The surface this nanobody covers on bacterial ATP phosphoribosyltransferase, the enzyme that begins histidine biosynthesis, takes in one face of a helix, a neighbouring loop and the strands beside them. All structures and binding effects here are model predictions, and experiments might show otherwise.

Target sequence: MLARRIQSVQQAQERKYIVFHAPKSALERIAQKLPGAESPTILPLPGSSDKVAVHVVSSERVFWNTLETIQELGASSILVLPIEKMLE

Starting nanobody: QVQLQESGGGLVQAGGSLRLSCAASGRISSNLIMGWFRQAPGKEREFVAAVRWSVGITYNADSVKGRFTISRDNAKNTVSLQMNSLKPEDTAVYYCAARNGLRMNPDEYDYWGQGTQVTVSS

Here is the predicted structure of the unmutated complex.
Amino acid sequence: MLARRIQSVQQAQERKYIVFHAPKSALERIAQKLPGAESPTILPLPGSSDKVAVHVVSSERVFWNTLETIQELGASSILVLPIEKMLE
Amino acid sequence: QVQLQESGGGLVQAGGSLRLSCAASGRISSNLIMGWFRQAPGKEREFVAAVRWSVGITYNADSVKGRFTISRDNAKNTVSLQMNSLKPEDTAVYYCAARNGLRMNPDEYDYWGQGTQVTVSS
Repeated sequence: MLARRIQSVQQAQERKYIVFHAPKSALERIAQKLPGAESPTILPLPGSSDKVAVHVVSSERVFWNTLETIQELGASSILVLPIEKMLE
Repeated sequence: QVQLQESGGGLVQAGGSLRLSCAASGRISSNLIMGWFRQAPGKEREFVAAVRWSVGITYNADSVKGRFTISRDNAKNTVSLQMNSLKPEDTAVYYCAARNGLRMNPDEYDYWGQGTQVTVSS
């Protein structure tokens, strides 16, 4: 039926919102593993001088091995969320 | 649409210090990364240092660690590069550059200044 072709197109263009905490010292290494990361929001974490919260929009699909890789590099509290609506 | 203007280049003796400044204007987003590249005659342009505007996280090339310090002044929309213990090998045209994004040392930056000459004499 038509639904599979629509879903395939949506998957090719699907964007995700990725949220995690990271040590400041690890952020560049983590960033190298997130191709297509856009529109970052980086916030200090209260009570932590060495960590930040990171929010990005991913223009590519995010696979489990990518999440495991950035976790090994020091990312924590990793969430991957669908984006329902986005205005630029 | 960020415009960049460098200042502070010049001639300095080996062992000396120099401070470069880069003024940014236009649409400055919280995602802005500003940094410095340099290009010596006959060599490829190389990354020197960058700072993330929103949180002040810095990243320095190994060749300048301990000698160069990048800093930002959000009130003046400027980034400075303090260059200490200068060597003749630091002689180059220094370019201020900026990008929006997550990586501070990607293959390419989006906005570039005109460059300022730094010459370190022995």

Residues are numbered sequentially along each chain, with no antibody numbering scheme. Every edit is in the binder, and each mutant is built from and compared with the reference, the best design so far.

What is the predicted impact of S54L/R103I on the bound state? S54 in CDR2 grazes target I42, while R103 in CDR3 rests on target A31 and Q32. The modelled bound state is about as stable as before, so the starting design remains the reference. L54 finds no lasting partner, I103 touches the same residues as arginine, and binder N105 gains a backbone hydrogen bond to target Q32. Position 103 can apparently do its packing without a charge.

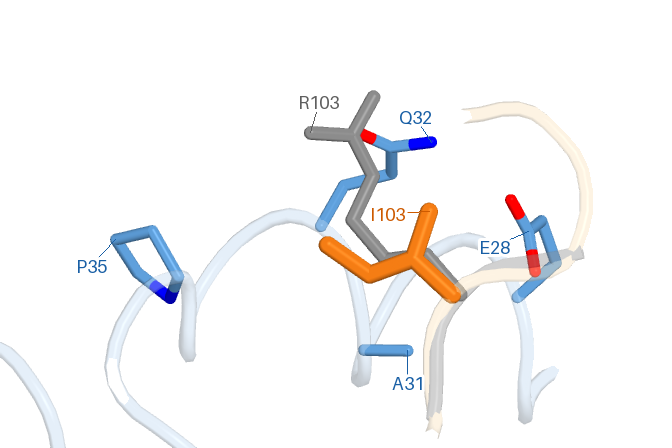
R103I beside target E28, A31, Q32 and P35, with the old side chain gray, the new one orange and target residues blue. These views use one predicted model apiece and draw its polar contacts as dashes; the text counts only contacts that most of the models share.

True or false: G101R/R103Q is predicted to favor binding. In CDR3, G101 only brushes target P40, and R103 lies against target A31 and Q32. False; the pair is predicted to disfavor binding strongly and is dropped. The mutant has no reliable placement on the target. Arginine may be too bulky for a glycine's place, but either edit could be responsible.

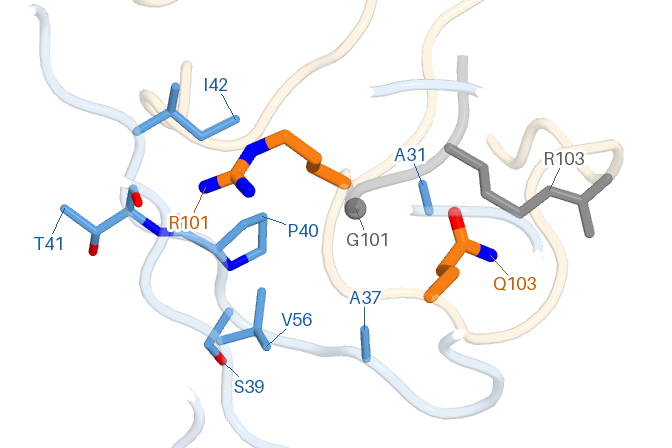
G101R/R103Q overlaid on the reference pose near target A31, S39, P40 and I42.

How does R52D/L102Y affect the computed favorability of binding? R52 in CDR2 contacts target I42, and L102 in CDR3 sits on target A31, P40 and V56. Favorability falls steeply, and the reference stands. No dependable complex emerges. Aspartate reverses a charge and tyrosine brings a hydroxyl to a nonpolar patch; both could be costly, and their effects cannot be separated.

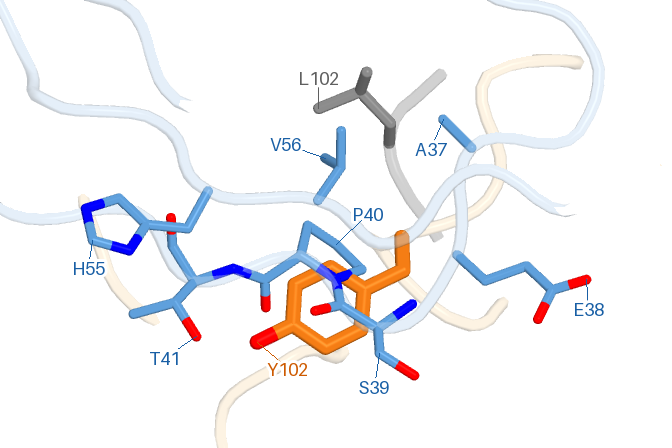
L102Y overlaid on the reference pose near target A37, P40 and V56.

How would you describe the modelled effect of N105V on the bound state? N105 in CDR3 hydrogen-bonds through its backbone to target E28. Stability is essentially unaltered, and the edit is not kept. V105 preserves the bond and also leans on E28. A main-chain bond does not need the asparagine amide, which probably explains the tolerance.

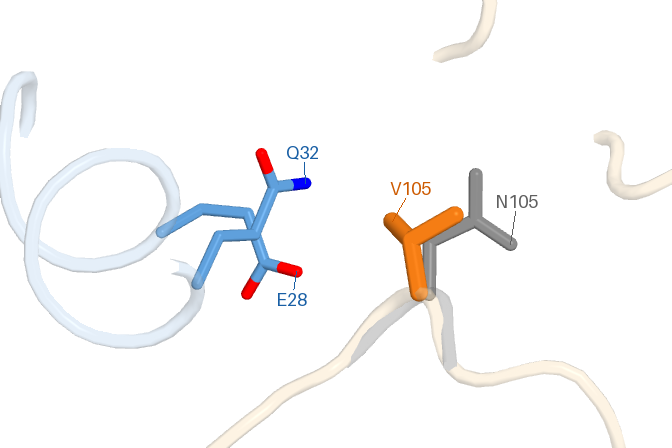
N105V beside target E28 and Q32.

True or false: L102F is expected to favor binding. The leucine touches target A31, P40 and V56. True; predicted binding improves, and this mutant becomes the reference. F102 keeps those partners and extends to target L27, A37, E38 and V54, while binder N105 adds a backbone hydrogen bond to Q32. The larger ring seems to fill the mostly hydrophobic space between helix, loop and strand more completely.

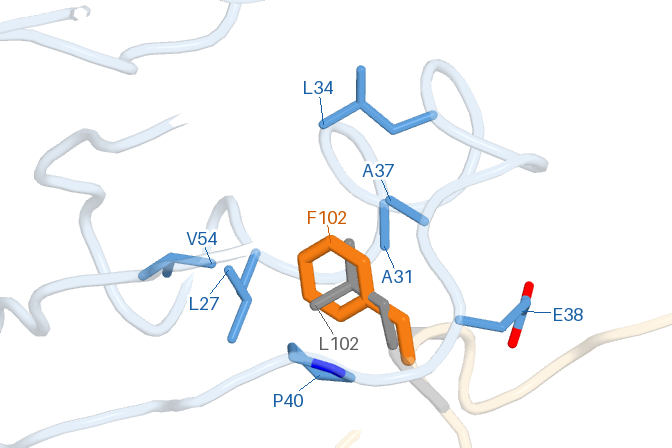
L102F among target L27, A31, A37, P40 and V54.

What does I57L do to the predicted favorability of binding? I57 in CDR2 lies against target K24. Favorability drops sharply, so isoleucine stays. The mutant cannot be placed with confidence. These side chains are isomers, which suggests that shape, perhaps isoleucine's branch next to the backbone, matters more here than hydrophobicity alone.

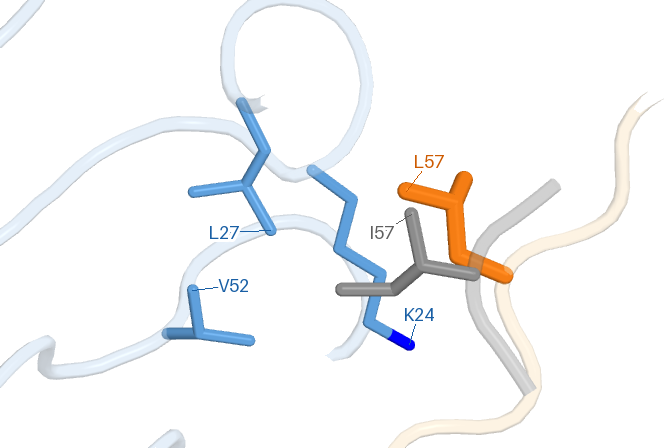
I57L near target K24, L27 and V52.

How does R103K bear on the modelled bound state? In the current reference, R103 contacts target A31 and Q32 and forms a salt bridge with target E38. The bound state is greatly destabilised, and the edit is discarded. No convincing pose is found. Positive charge is evidently not enough, yet uncharged isoleucine was tolerated in an earlier mutant, so the contacts do not explain this result.

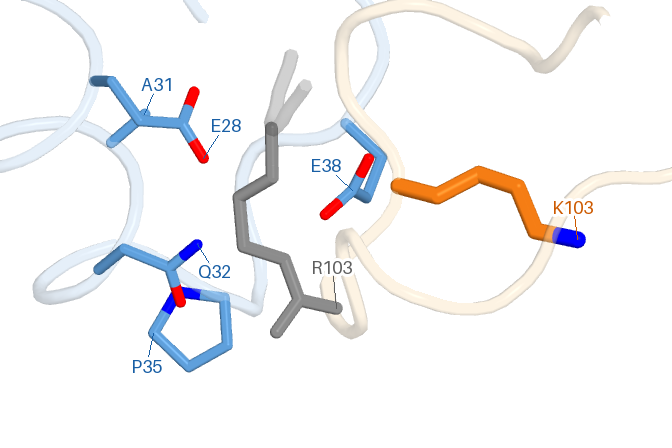
R103K overlaid on the reference pose near target A31, Q32 and E38.

True or false: I57M/F102D should favor binding in the model. I57 meets target K24, and F102 occupies the patch around target L27, A31, P40, V54 and V56. False; predicted binding is far weaker, and neither edit is retained. The binding arrangement becomes uncertain. Burying a carboxylate among nonpolar groups is usually expensive, although the methionine may share the blame.

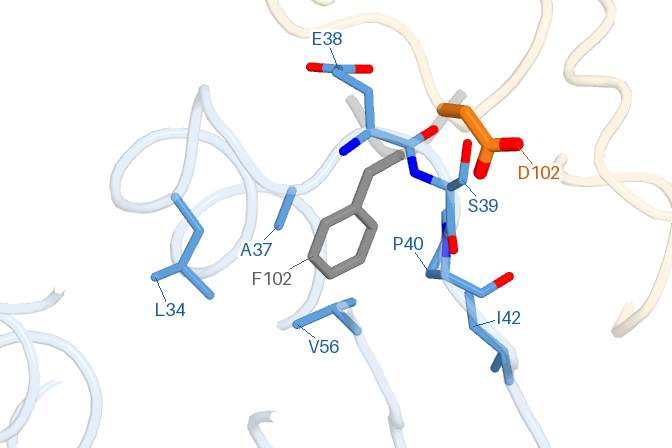
F102D overlaid on the reference pose near target A37, E38, P40 and V56.

How does the computed favorability of binding respond to M104I? M104 in CDR3 rests on target E28 and hydrogen-bonds to it through the backbone. Favorability hardly moves, and the reference is unchanged. I104 keeps both interactions. Binder R52 gains contact with target L27 and a salt bridge to E28, while the hydrogen bonds from binder N31 to the P40 backbone and from N105 to Q32 disappear. These gains and losses may roughly cancel.

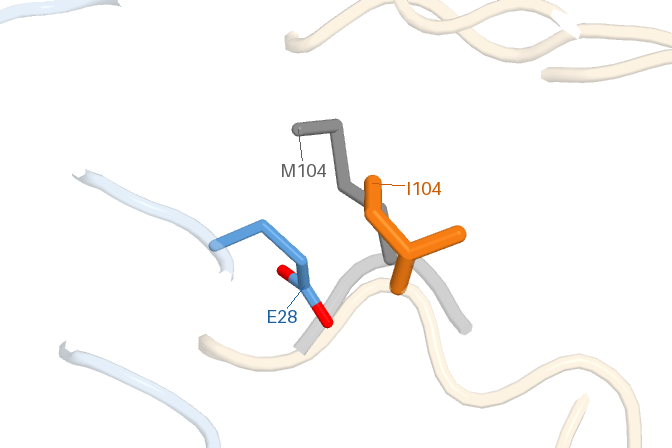
M104I beside target E28.

What is the expected impact of M104K on the bound state? The methionine again starts out against target E28, bonded to it through the main chain. The predicted bound state is much less stable, and lysine is rejected. Although a nearby glutamate might seem an inviting partner, no trustworthy pose results. With isoleucine tolerated, the position appears to prefer a nonpolar side chain.

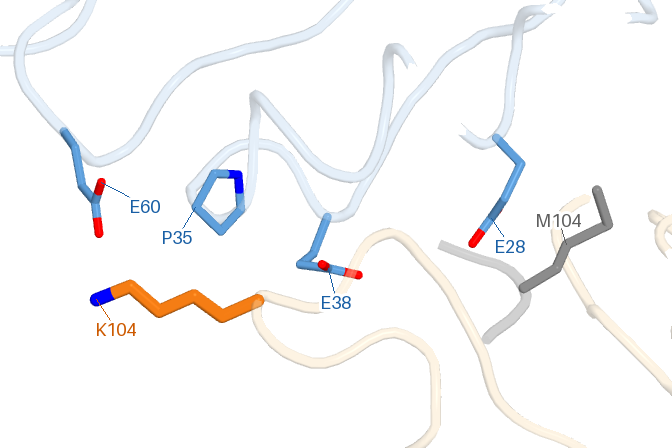
M104K overlaid on the reference pose with target E28, P35, E38 and E60.

True or false: F102L/M104V is predicted to favor binding. F102 spans the patch from target L27 to P40 and V56, and M104 adjoins target E28. False; predicted binding is about the same, so the reference holds. L102 touches target A31, L34, A37 and P40 but misses the strand valines, and V104 keeps methionine's interactions. Binder R52 picks up L27 and the E28 salt bridge, and binder V55 reaches target L43, possibly offsetting the loss of the ring.

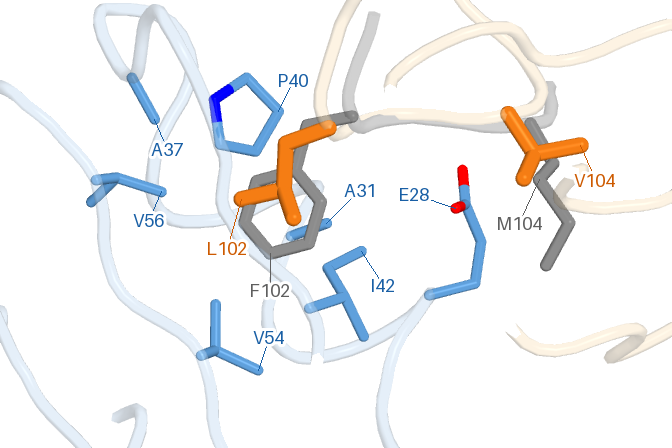
F102L/M104V with target E28, A31, A37, P40, V54 and V56.

How does F102D alone affect the modelled favorability of binding? The phenylalanine's partners include target L27, A31, A37, P40, V54 and V56. Favorability plunges, and F102 stays. The mutant lacks a credible pose, so aspartate is harmful even without I57M. It probably both leaves the hydrophobic space unfilled and puts a negative charge near target E38.

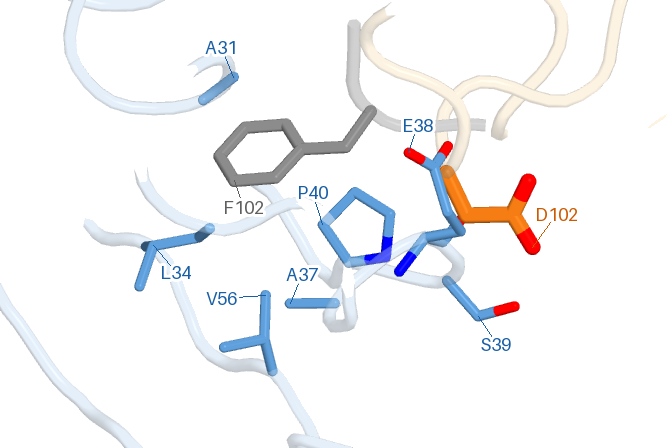
F102D overlaid on the reference pose near target A31, L34, E38, P40 and V56.

How would you characterise the predicted impact of M104N on the bound state? M104 offers target E28 both side-chain contact and a backbone hydrogen bond. The bound state is heavily destabilised, and the edit is set aside. No clear docking arrangement remains. Methionine, isoleucine and valine are accepted here while lysine and asparagine are not, which points to polarity more than size as the problem.

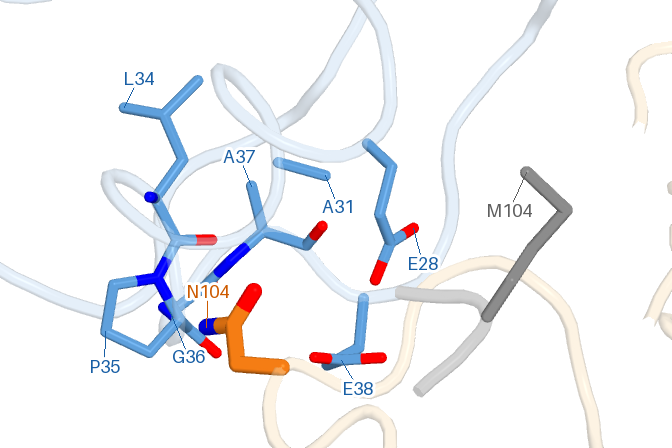
M104N overlaid on the reference pose with target E28, A31, P35 and E38.

True or false: Y59G/F102W is expected to favor binding. Y59 in CDR2 lies on target E28, and F102 sits in the hydrophobic patch. False; the prediction is much worse, and both edits are dropped. G59 has no persistent target contact. W102 still touches A31, P40, V54 and V56 and hydrogen-bonds to the A37 backbone, but no longer meets L27. Binder R103 now touches E28, whereas M104 loses its hold on E28 and N31 its packing against P40. The missing tyrosine, an oversized ring or both could be the cause.

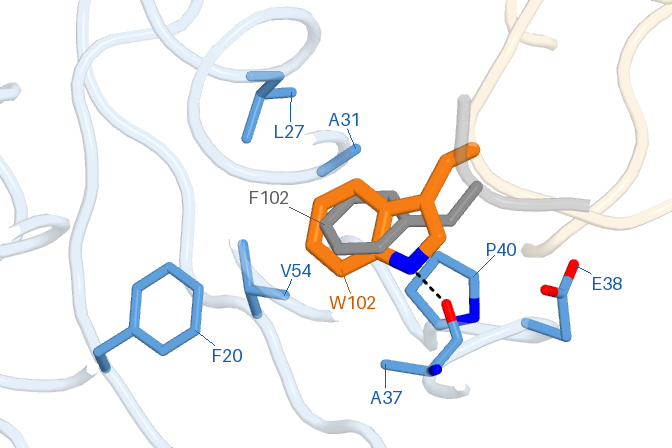
F102W among target F20, L27, A31, A37, P40 and V54.

What happens to the computed favorability of binding with R52V? Binder R52 contacts target I42. Favorability goes far down, and arginine is kept. The model yields no reliable complex. Valine might seem a good match for isoleucine, but it probably lacks the reach of arginine, and it cannot form the E28 salt bridge seen in some other mutants.

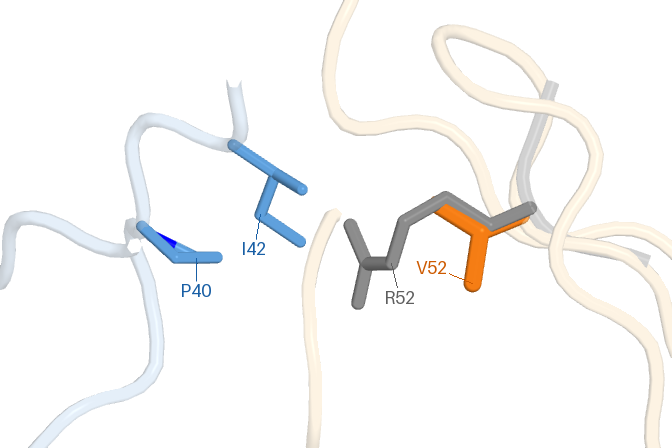
R52V overlaid on the reference pose near target P40 and I42.

What is the modelled effect of N31D/N105V on the bound state? N31 in CDR1 rests on target P40 and hydrogen-bonds to its backbone, while the N105 backbone bonds to target E28 and Q32. The bound state is stabilised, and this mutant becomes the reference. D31 stays against P40 without the hydrogen bond, V105 keeps its backbone bonds, and binder R52 gains L27 and the E28 salt bridge. N105V alone was neutral in the starting design, hinting that aspartate or the combination matters, but N31D is never tested alone.

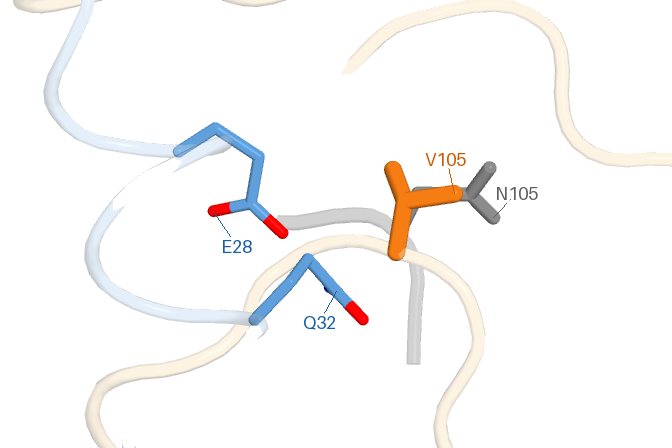
N105V beside target E28 and Q32.

True or false: D31K/M104I is predicted to favor binding. D31 touches target P40, and M104 lies against and bonds to target E28. False; it is predicted to disfavor binding markedly, and the reference stands. K31 touches target S39 as well as P40, and I104 retains methionine's interactions, but binder V105 loses its backbone bond to Q32. Since M104I was neutral earlier, the charge reversal at 31 is the likelier culprit, though it is not isolated.

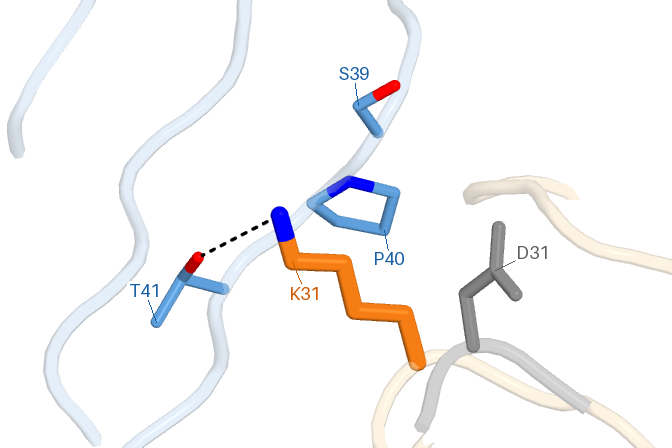
D31K beside target S39, P40 and T41.

How does I57M alone change the expected favorability of binding? The isoleucine sits against target K24. Favorability declines greatly, and I57 remains. M57 touches both K24 and L27, but binder R52 loses L27 and its E28 salt bridge, and M104 no longer rests on E28. Methionine may intrude on the space R52 uses. Like leucine, it also lacks isoleucine's branch next to the backbone.

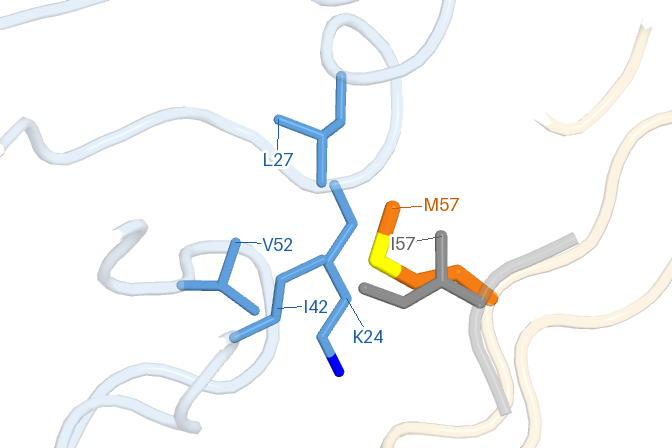
I57M near target K24, L27, I42 and V52.

How would you describe the predicted impact of M104I/P106N on the bound state? M104 engages target E28 by side chain and backbone, and P106 in CDR3 scarcely reaches target Q32. The bound state is stabilised, and both edits enter the reference. I104 preserves the E28 interactions and N106 hydrogen-bonds to Q32, while binder R52 gives up contact with I42. The new bond, which proline could not donate, is a plausible source of the gain, but P106N is not tested alone.

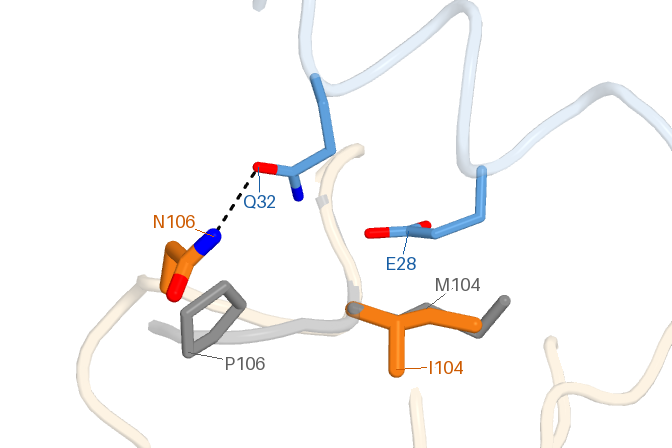
M104I/P106N beside target E28 and Q32.

The best design overall is this last mutant, N31D/L102F/M104I/N105V/P106N relative to the start. It has a confidently modelled interface and is predicted to bind far better than the starting nanobody.

Final sequence: QVQLQESGGGLVQAGGSLRLSCAASGRISSDLIMGWFRQAPGKEREFVAAVRWSVGITYNADSVKGRFTISRDNAKNTVSLQMNSLKPEDTAVYYCAARNGFRIVNDEYDYWGQGTQVTVSS

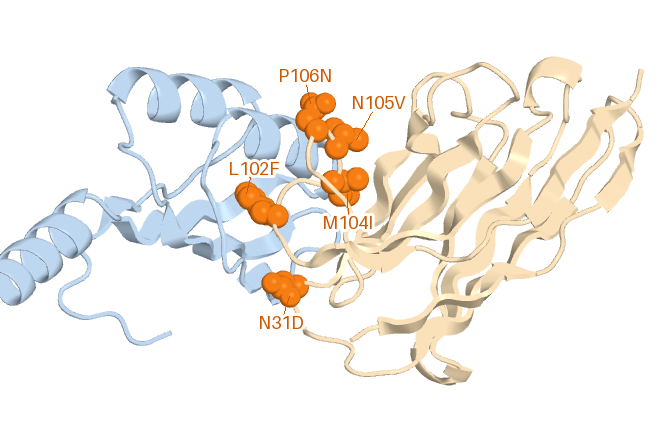
The whole final complex, with the target pale blue, the binder pale orange and side chains that differ from the start as orange spheres.

For this target, the predictions favor a hydrophobic anchor at binder position 102, preferably phenylalanine, set among target L27, A31, A37, P40, V54 and V56. Beside it, CDR3 holds the helix: R103 lies on A31 and Q32, nonpolar residues at 104 and 105 rest on E28 while their backbones hydrogen-bond to the helix residues, and asparagine at 106 bonds to Q32. In CDR2 they favor keeping the long, charged R52 for L27 and E28 and the branched I57 against K24, with V55 on I42 and Y59 on E28. In CDR1, aspartate at 31 fits beside P40.

The predictions argue against aspartate at 102, lysine or asparagine at 104, lysine at 103, valine at 52, and leucine or methionine at 57. Lysine at 31, arginine at 101, glutamine at 103, aspartate at 52, glycine at 59, and tyrosine or tryptophan at 102 are also suspect, though each appears only alongside another edit.